# Designing a minibinder against a peptidyl-prolyl cis-trans isomerase

The target is a peptidyl-prolyl cis-trans isomerase from Opisthokonta.

Target sequence: MDQHTGRQTAVILETSMGVIQLELYSHHAPKTCHNFSELANRGYYNGTVFHRVVADFMAQGGDPTGTGRGGRSIYGDKFEDEIHPELRFTGAGILAMANSGPNSNTSQFFLTLAPTPHLDKKHTIFGRVQEGLKVLERIGSVNVDSEDRPREPVKILKARVVEKQA

Starting binder sequence: MDFKELIETLKTEAPKAFKKFVELYKEGKEDEAIESLAKYVSKNKITGVAGLSLEELKKLFKELIKSEEFKEFLKQ

Co-folded model of the target and the binder:
Amino acid sequence: MDQHTGRQTAVILETSMGVIQLELYSHHAPKTCHNFSELANRGYYNGTVFHRVVADFMAQGGDPTGTGRGGRSIYGDKFEDEIHPELRFTGAGILAMANSGPNSNTSQFFLTLAPTPHLDKKHTIFGRVQEGLKVLERIGSVNVDSEDRPREPVKILKARVVEKQA
Amino acid sequence: MDFKELIETLKTEAPKAFKKFVELYKEGKEDEAIESLAKYVSKNKITGVAGLSLEELKKLFKELIKSEEFKEFLKQ
Repeated sequence: MDQHTGRQTAVILETSMGVIQLELYSHHAPKTCHNFSELANRGYYNGTVFHRVVADFMAQGGDPTGTGRGGRSIYGDKFEDEIHPELRFTGAGILAMANSGPNSNTSQFFLTLAPTPHLDKKHTIFGRVQEGLKVLERIGSVNVDSEDRPREPVKILKARVVEKQA
Repeated sequence: MDFKELIETLKTEAPKAFKKFVELYKEGKEDEAIESLAKYVSKNKITGVAGLSLEELKKLFKELIKSEEFKEFLKQ
């Protein structure tokens, strides 16, 4: 938690379709943000893909296996949700953890392409697209196969942490 | 999750897979429809059902096609 130093944490995804900068909500979801930024710092997301893209819903990635069934957290395997009632799925560009039910977060995340209120209170929201929403829109419009996998891979070439003094 | 909520979730989170499910059902291919949707959902993290096994999903979708909610959906 960087609040004591006055730092602001962002993560930049350098994707094969352009750059997305993510603001992290460290106050609301400190454990989730620490996991995400640390995985980024370790290069865990480098070379991974957005393996599932559903138009008008979300783009999902963060699985080094690319299967949708993989990924580990920095805490080992699964860790708890950090759900806050003031954070809701109100629009595109919301950063949240994918999961397999309550308290099953590992490494997989998604970026919304539209409001998704049916997800409210079911997924940890831990950030938003600060810059690059048009890149995300283009990612959300790629051709996908019957499994919603992009026909041309959309890669995270490099994920890196950017910290700014407040 | 009730069946109305399940239908809306599948329409949002798995539109292609759900469309194929409905098409196969309408062609009288009920077992194939159930198998196709259950396989998709077992591979992907679909809200509300992400923790169900393939067999649990097949049973759920057998119940879905018998539901009044699905019958009403088909009238649209």

All structures and outcomes here are computed, and none has been checked by experiment.

## Helices 1 and 2 and the loop after helix 3

Round 1 makes the binder substitutions E13->N + K45->R + I46->V and comes out behind in the prediction. N13 keeps its hydrogen bonds to target R52 and H118 but stops packing against H118. R45 gives up lysine's contacts with target A98, N99 and S100 for G68 and Q108, while V46, like isoleucine, only grazes R52. Either loss could explain the setback.

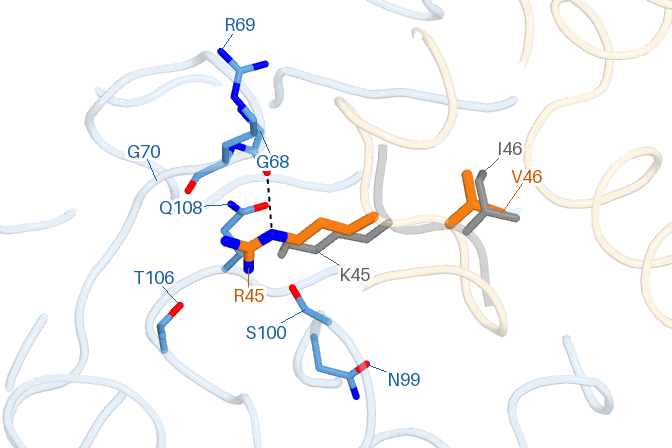
K45->R and I46->V near target G68, N99, S100 and Q108, with old side chains gray, new ones orange and target residues blue. The close-ups each come from a single predicted structure, whose polar contacts are dashed; the text goes by what most predictions agree on, which may be fewer bonds.

Round 2, E13->M + P15->L, falls far behind, with no reliable binding mode predicted. In the parent sequence, E13 meets target R52, F57 and H118, and P15 rests against target V54. Methionine cannot reproduce glutamate's hydrogen bonding and leucine frees a backbone that proline restrains, so either may be responsible.

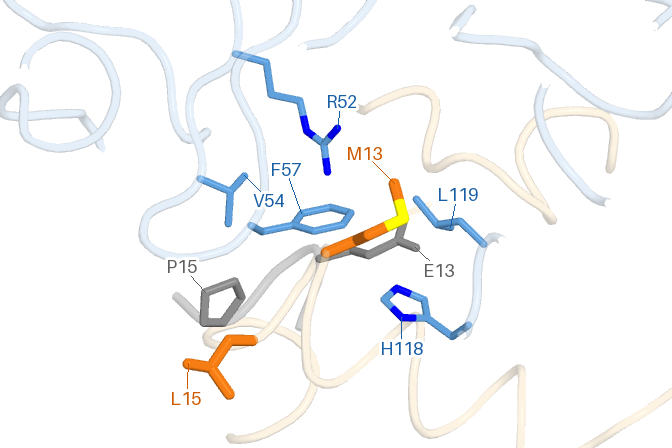
E13->M and P15->L beside target R52, V54, F57 and H118.

In round 3, K16->P + K45->Y is predicted to destabilize the complex strongly. P16, in helix 2, touches target S146 and D148 but loses lysine's hydrogen bond to the V144 backbone. Y45 hydrogen-bonds to target Q108 instead of S100. Binder S42 gains a backbone hydrogen bond to target R69, but binder T12 leaves target F57, suggesting that the binder shifts.

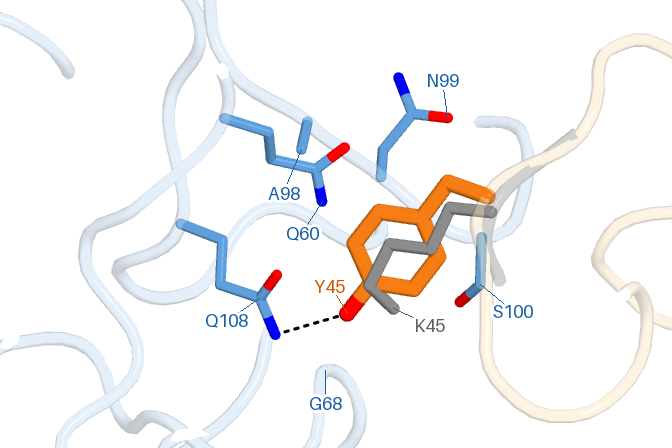
K45->Y among target A98, N99, S100 and Q108.

Round 4 tries E13->W + K16->W + G51->E, which is computed to be very unfavorable and leaves the binder's placement uncertain. Bulky indoles replace side chains that hydrogen-bond to target H118 and V144, and a charge replaces the loop glycine near target S100. Crowding is plausible.

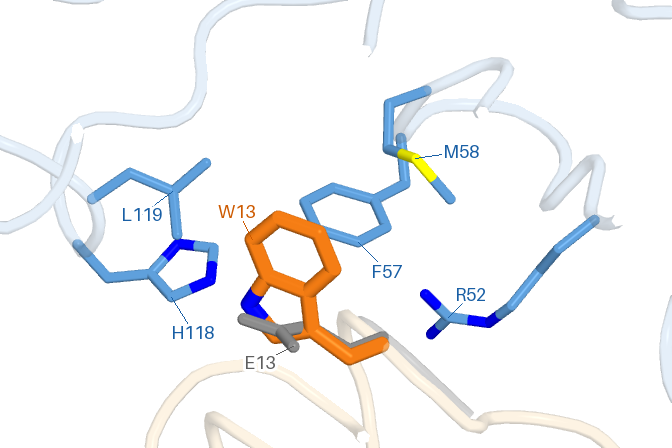
E13->W overlaid on the parent's pose, near target R52, F57 and H118.

Round 5, K16->M + N44->K + G51->T, also lands far behind in the prediction, without a dependable pose. Methionine is about as long as lysine but lacks the amine to bond with target V144. K44 may also put a positive charge beside target R52, where asparagine lay.

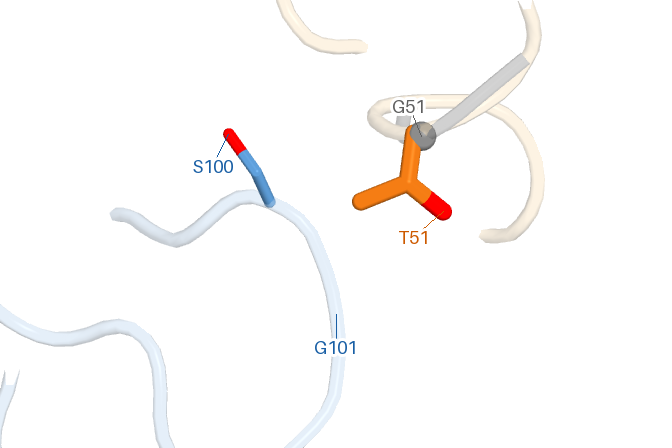
G51->T overlaid on the parent's pose, beside target S100 and G101.

In round 6, K45->P + S53->T + E63->D is computed to be strongly unfavorable, and no convincing complex forms. Binder S53 and E63 have no steady target contacts to lose. Suspicion therefore falls on proline, which constrains the loop and removes the side chain lying along target A98, N99 and S100.

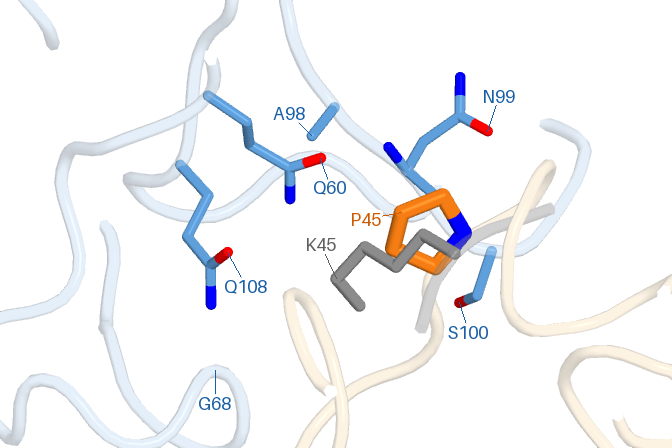
K45->P near target A98, N99 and S100.

Round 7, T12->M + I46->V + G51->S, comes out ahead in the prediction and becomes the parent sequence. M12 keeps threonine's contacts with target F57 and H118 and extends to T116, as suits a longer, flexible, nonpolar side chain. V46 and S51 remain marginal contacts. Binder N44 gains a backbone hydrogen bond to target R52, K45 shifts its packing from target A98 and N99 to S100, and E13 stops packing against H118. Methionine's reach is an attractive explanation, though it is not tested alone.

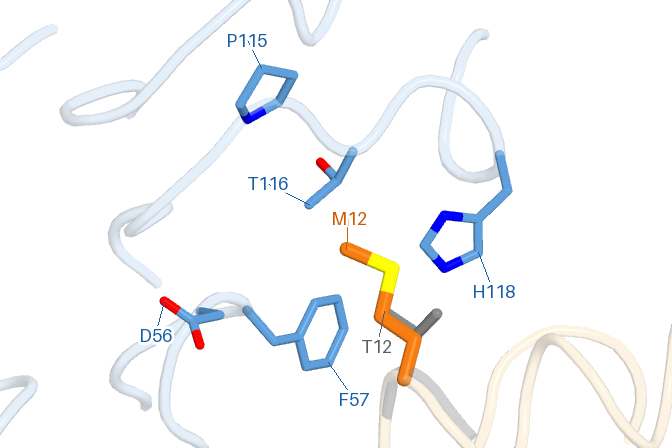
T12->M beside target F57, T116 and H118.

## The helical face against target F57, H118 and V144

Round 8, E5->D + K16->F, drops far behind the new parent sequence, with no trustworthy pose predicted. Binder E5 now only brushes target K122, so the likelier cost is at position 16, where phenylalanine cannot hydrogen-bond to the V144 carbonyl.

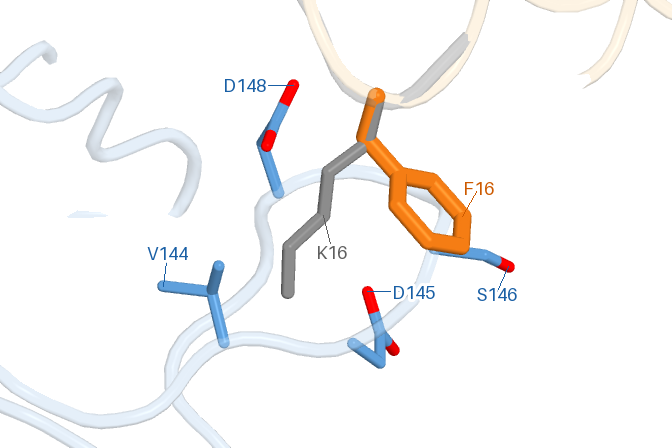
K16->F overlaid on the parent's pose, near target V144, D145 and D148.

For round 9, M12->L + E13->Q + A50->S, the computed outcome is very unfavorable and the docking unresolved. Leucine may not reach target T116, glutamine removes the charge beside H118, and serine makes the small contact with target S100 polar. These modest changes do not clearly explain so large a loss.

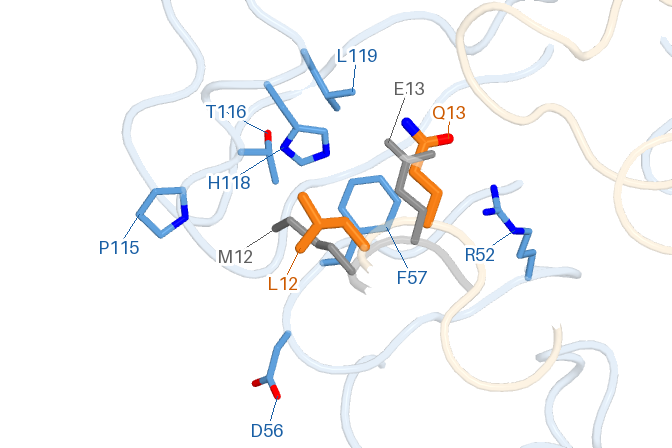
E13->Q and M12->L near target R52, F57, T116 and H118.

Round 10 pairs E13->W + T47->S and is predicted to destabilize the complex severely, leaving its geometry in doubt. Tryptophan may again be too large beside target F57 and H118, but serine also removes a methyl group from the loop residue that lay against target L119 and K122.

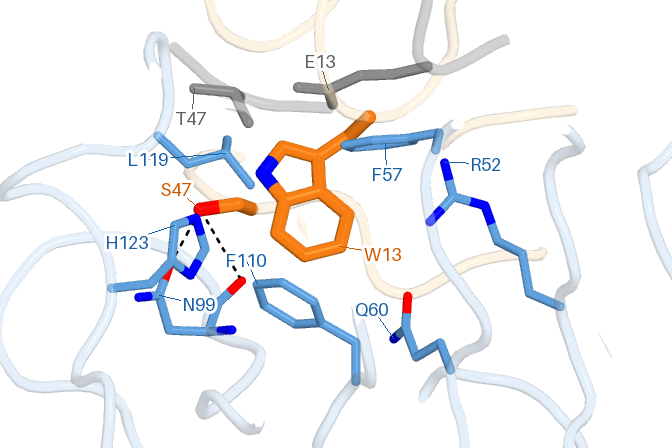
E13->W and T47->S with target R52, F57, L119 and H123.

With E13->D + K16->F + Y40->A, round 11 finishes far behind in the prediction and finds no settled pose. Aspartate shortens the reach toward target H118, and F16 again lacks a hydrogen-bond donor. Alanine strips helix 3 of the tyrosine that bonds to target R52 and D148 and leans on E147.

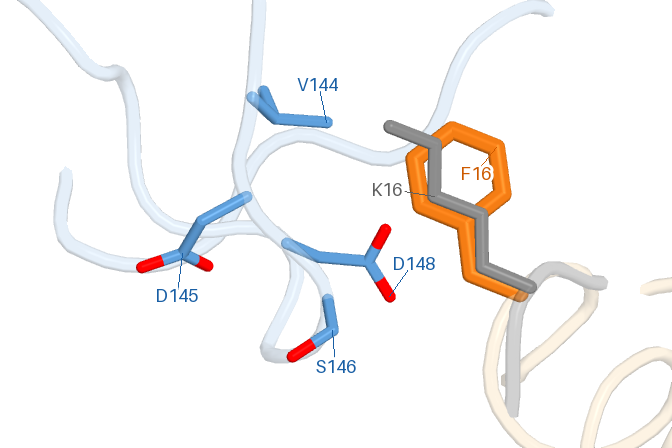
K16->F overlaid on the parent's pose, beside target V144, S146 and D148.

Round 12, E13->K + A50->S, is computed to be highly unfavorable, with no credible placement. Reversing the charge near target R52 and H118 could be repulsive, although S50, which replaces the alanine against target S100, is shared with round 9 and may contribute.

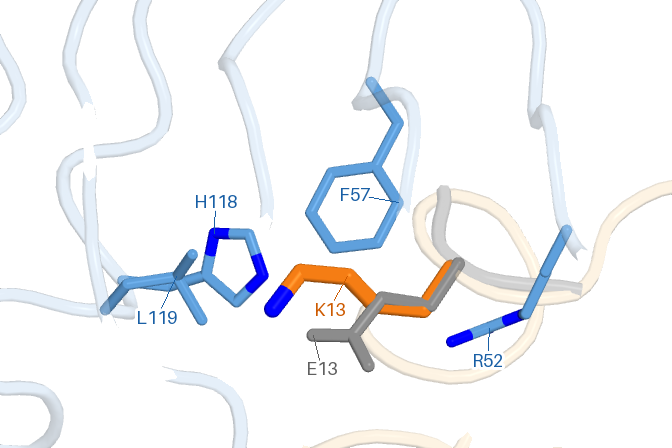
E13->K overlaid on the parent's pose, near target R52, F57 and H118.

In round 13, E13->I + K66->E is predicted to stabilize the complex greatly, and both substitutions enter the parent sequence. I13 loses the hydrogen bond to target H118 but now lies against both that ring and F57, keeping its backbone bond to R52. Binder T9 also reaches H118, and K45 gains packing and a backbone-to-backbone hydrogen bond with target N99. Binder N44 loses its backbone bond to R52, and T47 leaves target L119.

Position 66, in helix 4, has no steady target contact, so isoleucine is the likelier cause, though an indirect effect of E66 remains possible. Since the methionine and tryptophan variants fared badly, compact shape probably matters along with hydrophobicity.

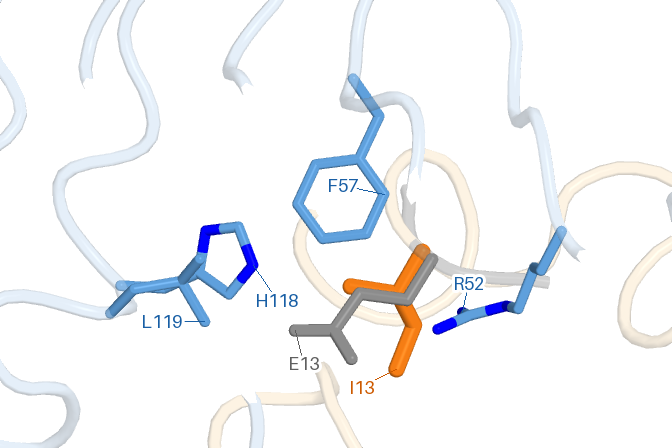
E13->I beside target R52, F57 and H118.

## Contacts around target D148, H118 and N99

Round 14, K16->N + Y40->F + S51->T, comes out far behind in the prediction. N16 bonds to target D148 instead of V144. F40 still touches target E147 but, lacking the hydroxyl, loses the hydrogen bonds to R52 and D148. T51 settles against target P102 and binder N44 bonds to R52, yet these gains apparently cannot compensate.

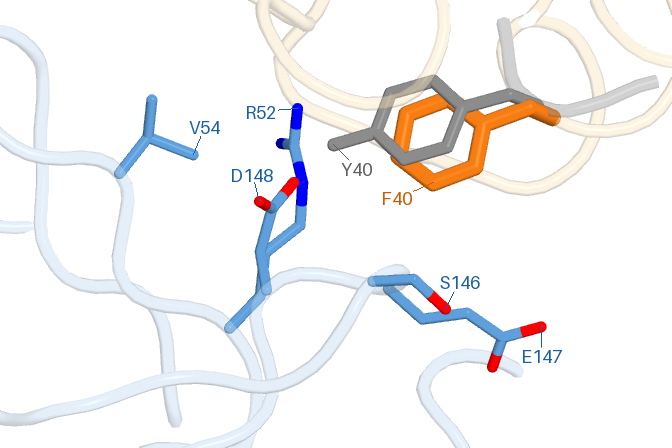
Y40->F near target R52, E147 and D148.

In round 15, I13->Y + K16->I is computed to be very unfavorable, and the model cannot place the binder reliably. Tyrosine may overfill the space by target F57 and H118, while I16 cannot maintain the hydrogen bond to V144.

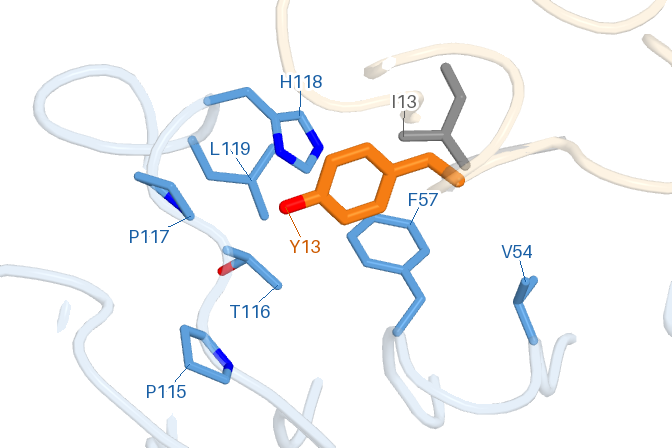
I13->Y overlaid on the parent's pose, near target F57, H118 and L119.

Round 16, Y40->Q + K45->Y, is predicted to destabilize the complex sharply, with no well-defined pose. Glutamine can hydrogen-bond but lacks tyrosine's ring and reach toward target R52 and D148. Y45 puts a rigid ring where flexible lysine follows target A98, N99, S100 and Q108.

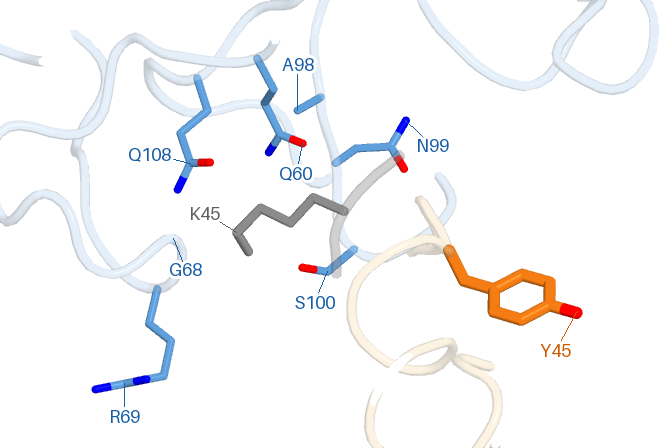
K45->Y overlaid on the parent's pose, near target A98, N99, S100 and Q108.

## What the target wants

The best design is that of round 13, carrying T12->M + E13->I + I46->V + G51->S + K66->E. It comes out far ahead of the start, with a confidently predicted interface.

Final binder sequence: MDFKELIETLKMIAPKAFKKFVELYKEGKEDEAIESLAKYVSKNKVTGVASLSLEELKKLFKELIESEEFKEFLKQ

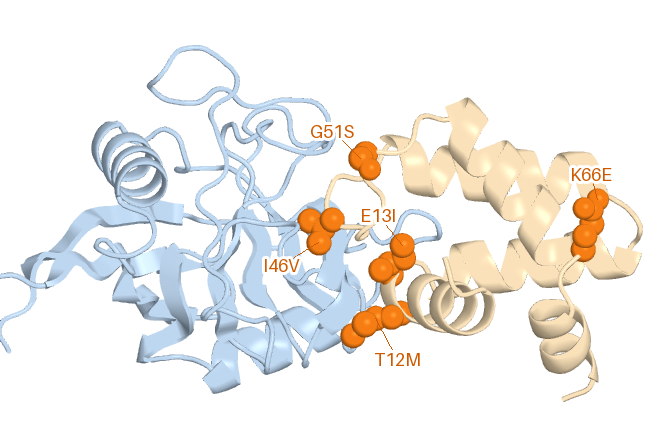
The final complex, with the target pale blue, the binder pale orange and side chains that differ from the start as orange spheres.

The predictions favor nonpolar side chains against target F57 and H118: a long methionine at binder position 12 and a compact isoleucine at 13, whose backbone bonds to R52. Nearby, binder P15 covers target V54.

In the final model, binder V46 sits among target F57, M58, Q60, A98, F110, L119 and H123, with a backbone hydrogen bond to R52. That setting suits a small hydrophobic residue, although the contact was marginal when valine entered and no round isolates its value. Binder G48 adds a backbone bond to target K122, and A50 touches S100.

Around this nonpolar center, the predictions favor keeping binder K16 for the target V144 backbone, Y40 for R52 and D148, and K45 for the stretch from A98 to S100, with binder K43 forming a salt bridge to target E147. Every variant replacing K16, Y40 or K45 falls behind, though always alongside other substitutions. With the same caveat, the predictions argue against large aromatics or a positive charge at position 13, and against serine at 50.